# Substitutions in a nanobody against a Methanosphaera pseudomurein-binding protein

Target, pseudomurein-binding protein (possibly a single domain): MKIKKRIKAKLTKNEYRSIVDKVIQYNQRHGKLPTYITFEDEKIYKNEYMEAIEYANKFILENGRNPEKVVIYEKKHNH

Starting nanobody binder, numbered sequentially rather than by an antibody scheme: QVQLVESGGGLVQPGGSLRLSCAASGFSISNYSMSWVRQAPGEGFEWVSSISSSGTTRDGDSAKGRFTTSRDDAKNTLYLQMSNLQPEDTGVYYCATYKYLEGLWVIYSWGQGTQVTVSS

Structure prediction before any mutation:
Amino acid sequence: MKIKKRIKAKLTKNEYRSIVDKVIQYNQRHGKLPTYITFEDEKIYKNEYMEAIEYANKFILENGRNPEKVVIYEKKHNH
Amino acid sequence: QVQLVESGGGLVQPGGSLRLSCAASGFSISNYSMSWVRQAPGEGFEWVSSISSSGTTRDGDSAKGRFTTSRDDAKNTLYLQMSNLQPEDTGVYYCATYKYLEGLWVIYSWGQGTQVTVSS
Repeated sequence: MKIKKRIKAKLTKNEYRSIVDKVIQYNQRHGKLPTYITFEDEKIYKNEYMEAIEYANKFILENGRNPEKVVIYEKKHNH
Repeated sequence: QVQLVESGGGLVQPGGSLRLSCAASGFSISNYSMSWVRQAPGEGFEWVSSISSSGTTRDGDSAKGRFTTSRDDAKNTLYLQMSNLQPEDTGVYYCATYKYLEGLWVIYSWGQGTQVTVSS
């Protein structure tokens, strides 16, 4: 059985940075990564934002520039 | 808003020196590690050096003995002092800020680059 990939959000450069800021700020305040963050009425869970950050890192290291868009893919929870 | 701008590049003869600066705006560098990374024409990125938020430096093989990395958190700026430059040091030099969070590396910002050309 193949894993379905559903798009949860398509982030602009600035929206992605806002998500990263929320993760960093939570970590600074609480000493751990958030289980999820909220973006536009969506919960973006840890495995979802970690995958997005890894994609952005790889894009930067491959292309020498920030990505213009970052896609958040829904991970299996209650799907 | 969040931006890194490198400067100080240029054309220099072999054996010469240059000092690169990377000015950050829209955030404080004090909580981040920072790196210099370079790219020669037609090649991939090469790590040059890193400096931790506490000021501890790590140098890549190309930088050892010739380049000195420093930071001035009050001026929100990263520096690279390069000496005894050779043609193989030619490339675009980028600065980056990053943070390690529980097994997750985050590149927070990546600079615009400054050209260094070493030519006789």

All structures and binding changes were predicted by computation, not measured.

## 1. K99F and I107W

The binder was altered in CDR3 by K99F and I107W. Its predicted grip was greatly loosened, and no reliable complex emerged. K99 had rested against target I24, and I107 against target N57, I60 and L61. Either aromatic ring may have been too bulky.

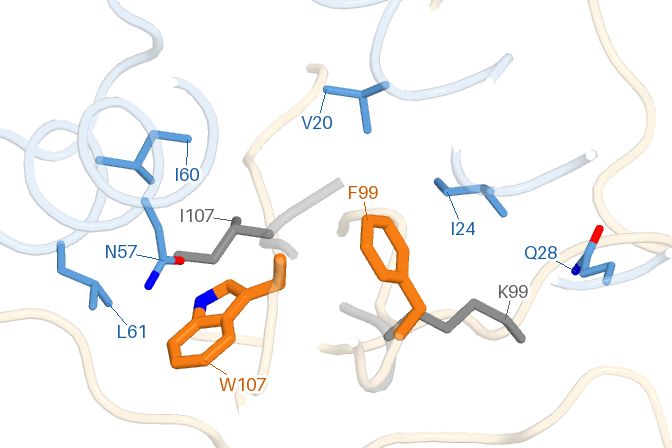
K99F and I107W near target I24, N57, I60 and L61, with old side chains gray, new ones orange and target residues blue. Each close-up shows one of several predicted models, with close polar atoms joined by dashes; the text follows the consensus of the predictions, so the two can differ.

## 2. L101Y and E102G

L101Y with E102G, compared with the incumbent starting design, produced far looser predicted binding and an uncertain placement. L101 had lain against target I24, N27 and L33, while E102 touched target K32 and hydrogen-bonded to the target L33 backbone. Crowding by tyrosine or added flexibility from glycine could have unsettled CDR3.

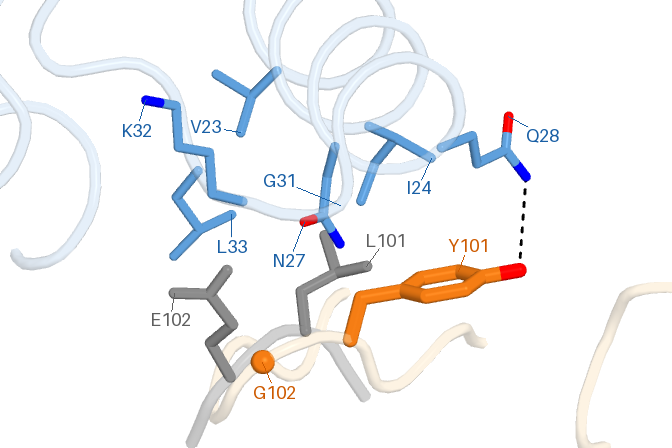
L101Y and E102G near target I24, N27, K32 and L33.

## 3. E102L and W105T

The E102L/W105T mutant was predicted to bind about as well as the incumbent, which stayed. Leucine still touched target K32 but lost the contacts with target L33. T105 kept its backbone hydrogen bond to target N57, suggesting that neither original side chain was essential.

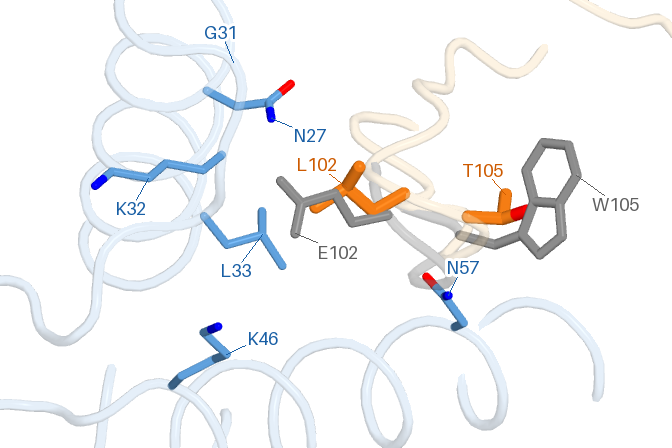
E102L and W105T near target K32, L33 and N57.

## 4. S53E and V106I

Benchmarked against the incumbent, the S53E/V106I mutant ranked higher for predicted binding, and both substitutions were carried forward. Binder position 53, in CDR2, had no stable target contact before or after. V106 had touched only target I53, whereas isoleucine also reached target I24. Its extra carbon plausibly filled hydrophobic space, although the substitutions were not tested separately.

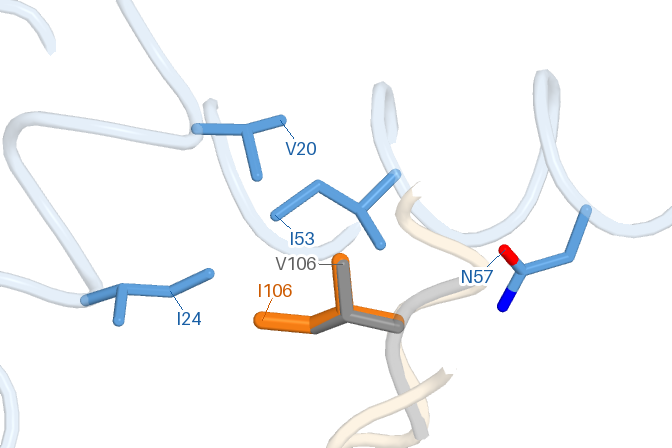
V106I near target V20, I24 and I53.

## 5. M34Q and W105T

M34Q and W105T were introduced next. The predicted grip tightened, and this mutant became the incumbent. Binder position 34, in CDR1, made no lasting contact in either form, and T105 preserved the backbone bond to target N57. Binder S109 gained a hydrogen bond to target R17, while binder E102 lost a salt bridge to target K46. Any benefit was probably indirect.

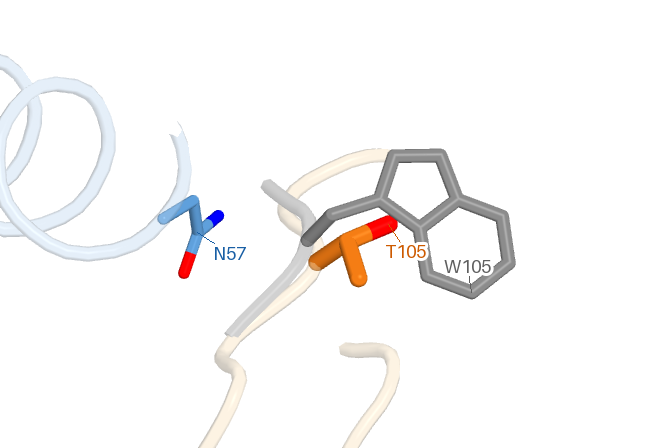
W105T beside target N57.

## 6. Y32E and K99R

Y32E with K99R produced much looser predicted binding than the incumbent. R99 still touched target I24, but E32, in CDR1, exchanged tyrosine's contact there for a salt bridge to target R17. This placed it near the negative target D21, where repulsion may have offset the gain. Binder Y108 and S109 also lost their hydrogen bonds to target R17.

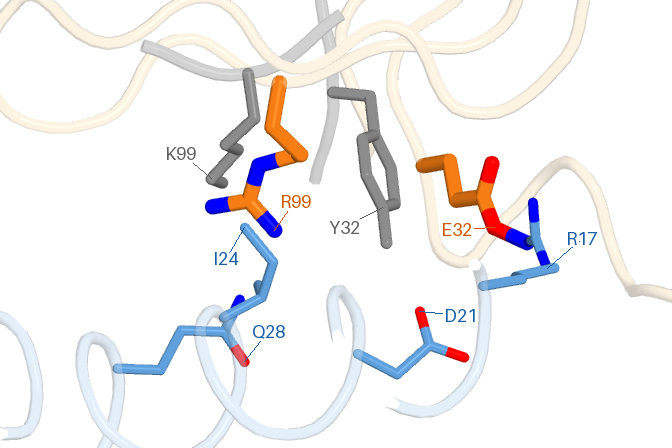
Y32E and K99R near target R17, D21 and I24.

## 7. L104F and Y108V

The L104F/Y108V mutant, set against the incumbent, was a far weaker binder in the model. F104 added target L33 to leucine's contacts with target M50 and I53. Y108 had covered target V20 and hydrogen-bonded to target D21 and R17, but valine merely grazed target I24. Losing the ring and hydroxyl seemed the likelier cause.

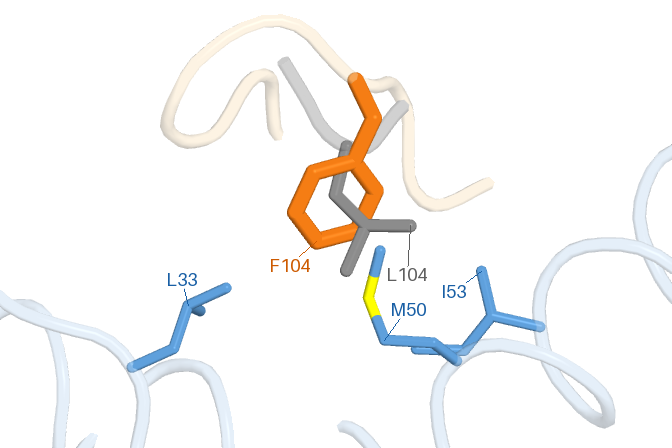
L104F near target L33, M50 and I53.

## 8. L104F and I107D

Against the incumbent, L104F with I107D ranked far lower for predicted binding. F104 retained target M50 and I53 and reached target E54. D107 kept its backbone bond to target N57 but left target I60 and L61, a hydrophobic patch poorly suited to a carboxylate. Binder framework residue W110 also lost hydrogen bonds to target G64 and N66.

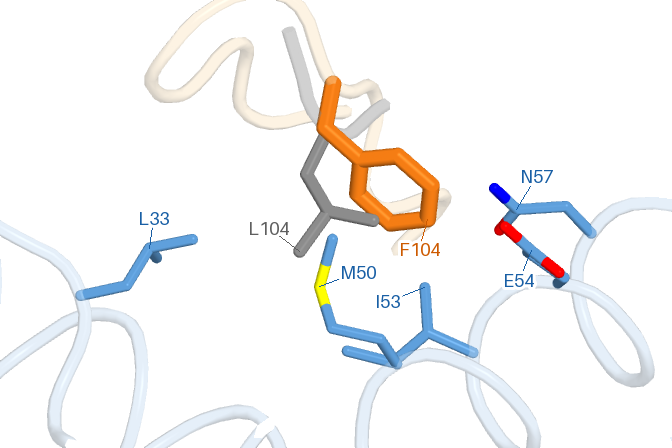
L104F near target M50, I53 and E54.

## 9. Y32E and L101V

The binder received Y32E and L101V. Its modelled grip loosened sharply, leaving no dependable pose. Both original side chains had touched target I24, so removing the ring and shortening the leucine together may have left it poorly covered.

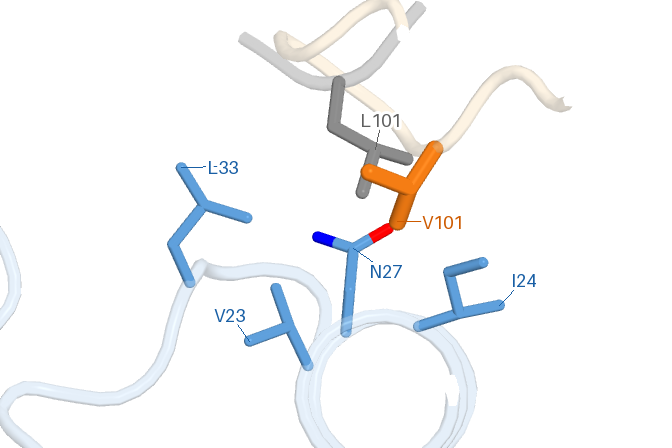
L101V near target I24, N27 and L33.

## 10. I107P and S109R

I107P with S109R produced far looser predicted binding than the incumbent and no credible docking. Proline lacks the amide hydrogen that may have served I107's backbone bond to target N57. Arginine put a positive charge where serine had hydrogen-bonded to the positive target R17. Either could have disrupted the interface.

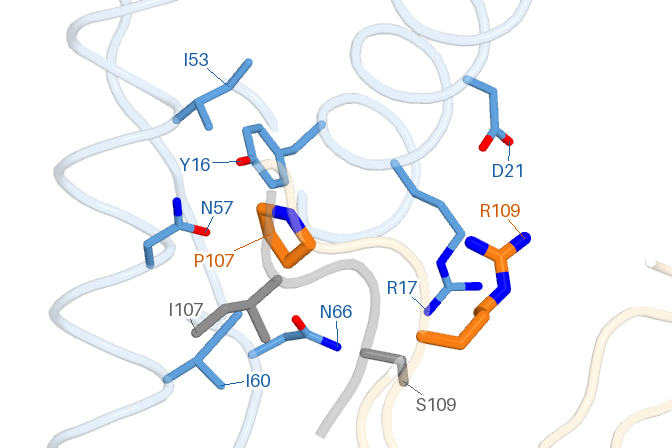
I107P and S109R near target R17, N57 and I60.

## 11. Y32K and Y108S

The Y32K/Y108S mutant was predicted to be a much weaker binder than the incumbent and could not be placed reliably. Y32 had covered target I24, and Y108 target V20 and D21. Serine retained a hydroxyl but was probably too short to replace tyrosine's hydrogen bond to target D21.

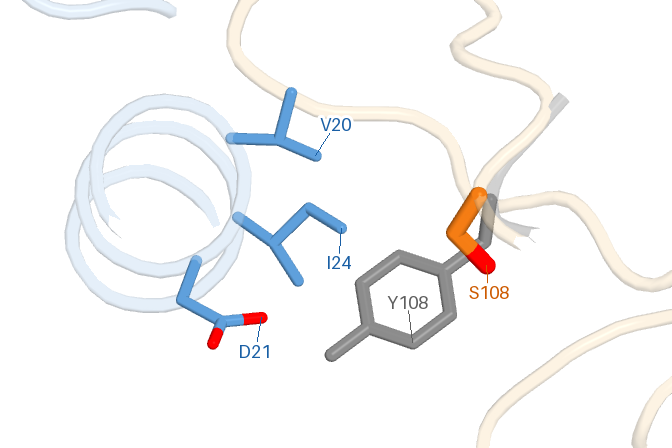
Y108S near target V20, D21 and I24, with the mutant overlaid on the incumbent's pose.

## 12. Y32Q and K99Y

Benchmarked against the incumbent, Y32Q/K99Y ranked lower for predicted binding. Y99 touched target I24 as lysine had, but Q32 made no persistent contact, and binder S109 lost its bond to target R17. A ring at position 99 apparently did not compensate for the one removed at 32.

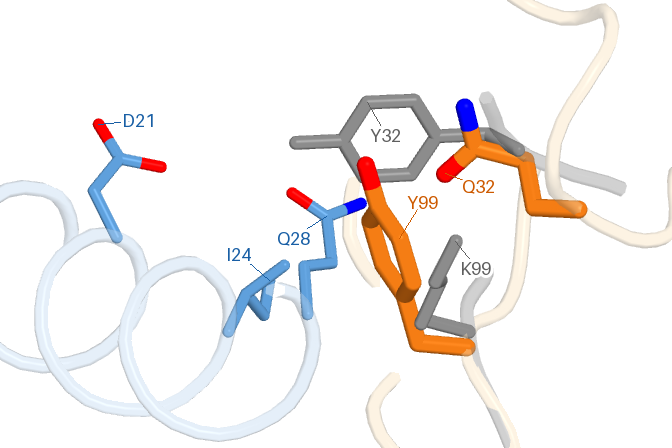
Y32Q and K99Y near target D21, I24 and Q28.

## 13. I107T and S109F

The binder was altered by I107T and S109F. Its predicted grip was greatly loosened. T107 added a hydrogen bond to target N57 and still touched target I60, but lost target L61. F109 leaned on target R17 instead of hydrogen-bonding to it. The new polar bond seemingly could not offset these losses.

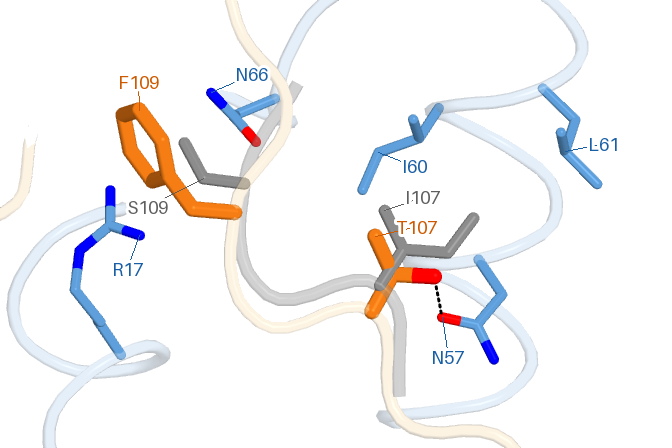
I107T and S109F near target R17, N57, I60 and L61.

## 14. Y32T and L101W

Y32T with L101W gave far looser computed binding than the incumbent, with no trustworthy pose. Threonine removed the ring that had met target I24, and tryptophan may have overfilled leucine's site against target I24, N27 and L33.

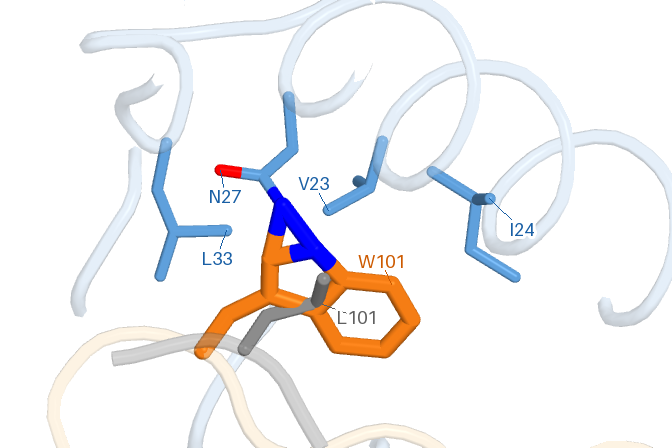
L101W near target I24, N27 and L33.

## 15. Y98I and E102I

The Y98I/E102I mutant was a stronger predicted binder than the incumbent and replaced it. Neither Y98 nor I98 held a consistent target contact. I102 only brushed target L33, giving up glutamate's hydrogen bond there and its contact with target K32, and binder L101 left target I24. The contacts did not explain the gain.

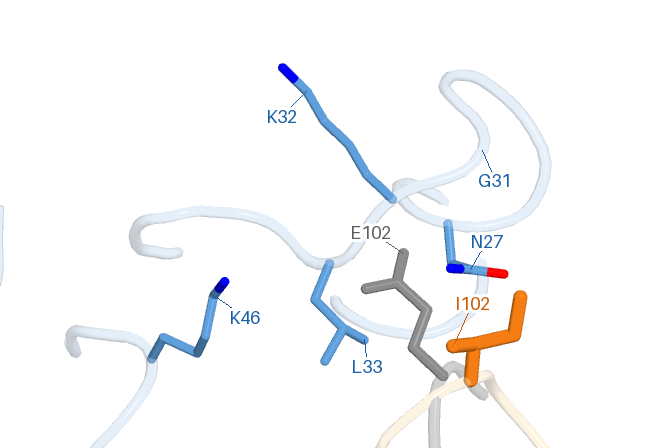
E102I near target K32, L33 and K46.

## 16. L101V and S109Y

L101V/S109Y ranked about equally with the incumbent for predicted binding and was not adopted. Valine kept leucine's contacts with target N27 and L33. Y109 traded serine's bond to target R17 for contact with target N66, and binder V2 and Y108 lost backbone bonds to target R17. Valine's tolerance here hinted that Y32E drove the loss in mutant 9, although the incumbent had since changed.

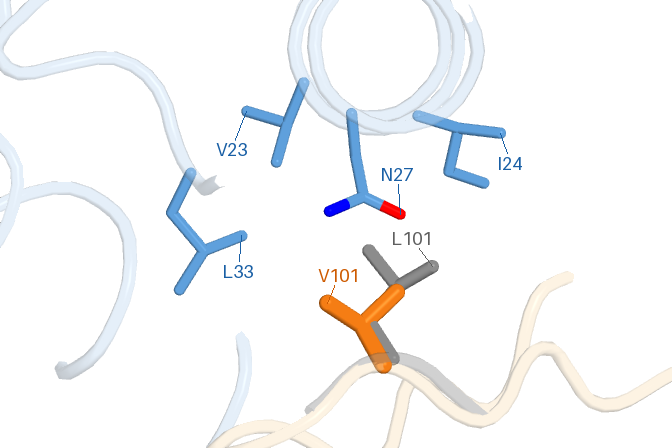
L101V near target N27 and L33.

## 17. I106N and I107M

I106N and I107M were introduced together. The predicted grip loosened severely, and the binder's position became uncertain. I106 had nestled among target V20, I24 and I53, an unfavorable setting for a polar amide. Methionine was hydrophobic but lacked the branched shape that I107 had presented to target I60 and L61.

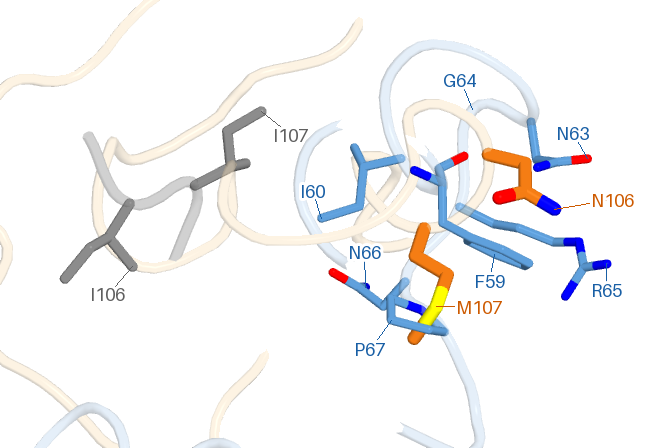
I106N and I107M, with the mutant overlaid on the incumbent's pose and target I60, G64 and N66 drawn.

## 18. L104V and I107H

L104V with I107H produced much looser predicted binding than the incumbent and shifted the pose. The shorter V104 kept target M50 but lost target L33 and I53. H107 lost target I60, and binder framework residues F45 and W110 left target L61. Hydrophobic coverage thinned at both sites, which probably explained the decline.

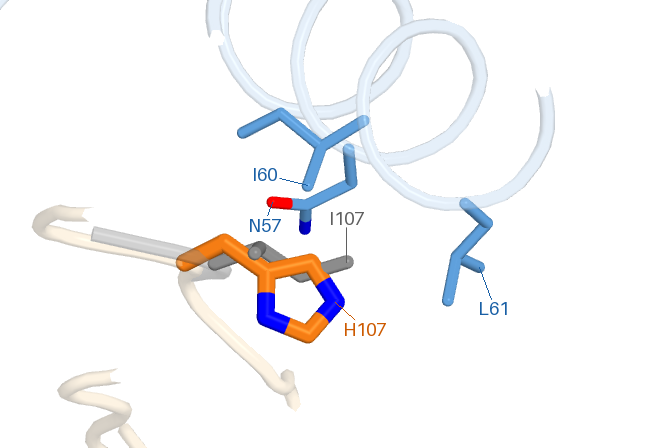
I107H near target N57, I60 and L61.

## 19. Y32I and S109D

The Y32I/S109D mutant was predicted to be a far weaker binder than the incumbent. D109 formed a salt bridge to target R17 and a hydrogen bond to target N66. However, I32 lost tyrosine's light contacts with target D21 and I24, and binder V2 lost its backbone bond to target R17. Since Y32 had contributed so little contact, it may have mattered by supporting the binder's loops.

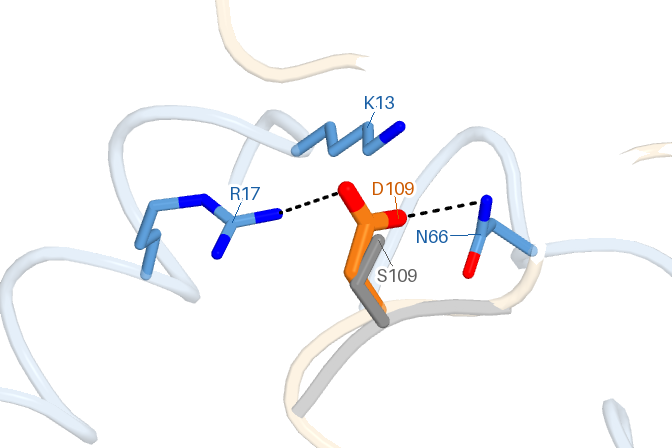
S109D near target K13, R17 and N66.

## Final design and target preferences

Mutant 15 was the best design, carrying M34Q, S53E, Y98I, E102I, W105T and V106I. It had a confidently modelled interface and far stronger predicted binding than the start.

Final sequence: QVQLVESGGGLVQPGGSLRLSCAASGFSISNYSQSWVRQAPGEGFEWVSSISESGTTRDGDSAKGRFTTSRDDAKNTLYLQMSNLQPEDTGVYYCATIKYLIGLTIIYSWGQGTQVTVSS

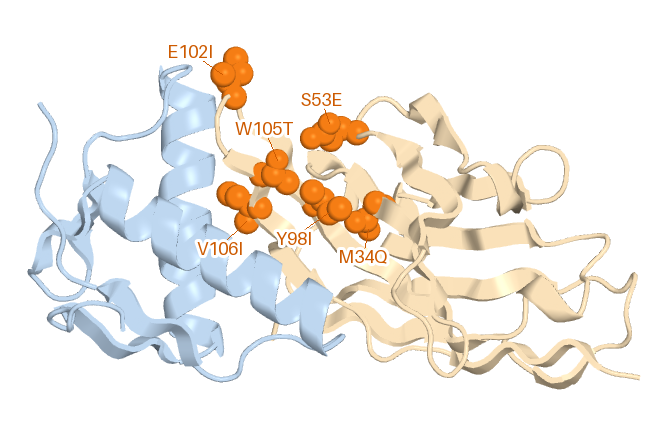
The final complex, with the target pale blue, the binder pale orange and side chains differing from the start as orange spheres.

The predictions favored hydrophobic CDR3 side chains along the target's helices: binder L104 on target L33, M50 and I53, binder I106 on target V20, I24 and I53, and binder I107 on target I60 and L61. Binder F45 and W110 extended this coverage from the framework. Binder Y108 supplied a ring for target V20 and a hydrogen bond to target D21, while the binder backbone at 105 and 107 engaged target N57.

Binder position 101 accepted leucine or valine, whereas aromatic residues there appeared only in much poorer mutants. Positions 102 and 105 tolerated very different side chains, and K99 and S109 were never bettered. Every mutant replacing binder Y32, L104, I107 or Y108 fared worse, although each carried a second substitution. The predictions therefore favored keeping those four, avoiding polar groups at 106 and 107, and not trading nonpolar packing for salt bridges to target R17.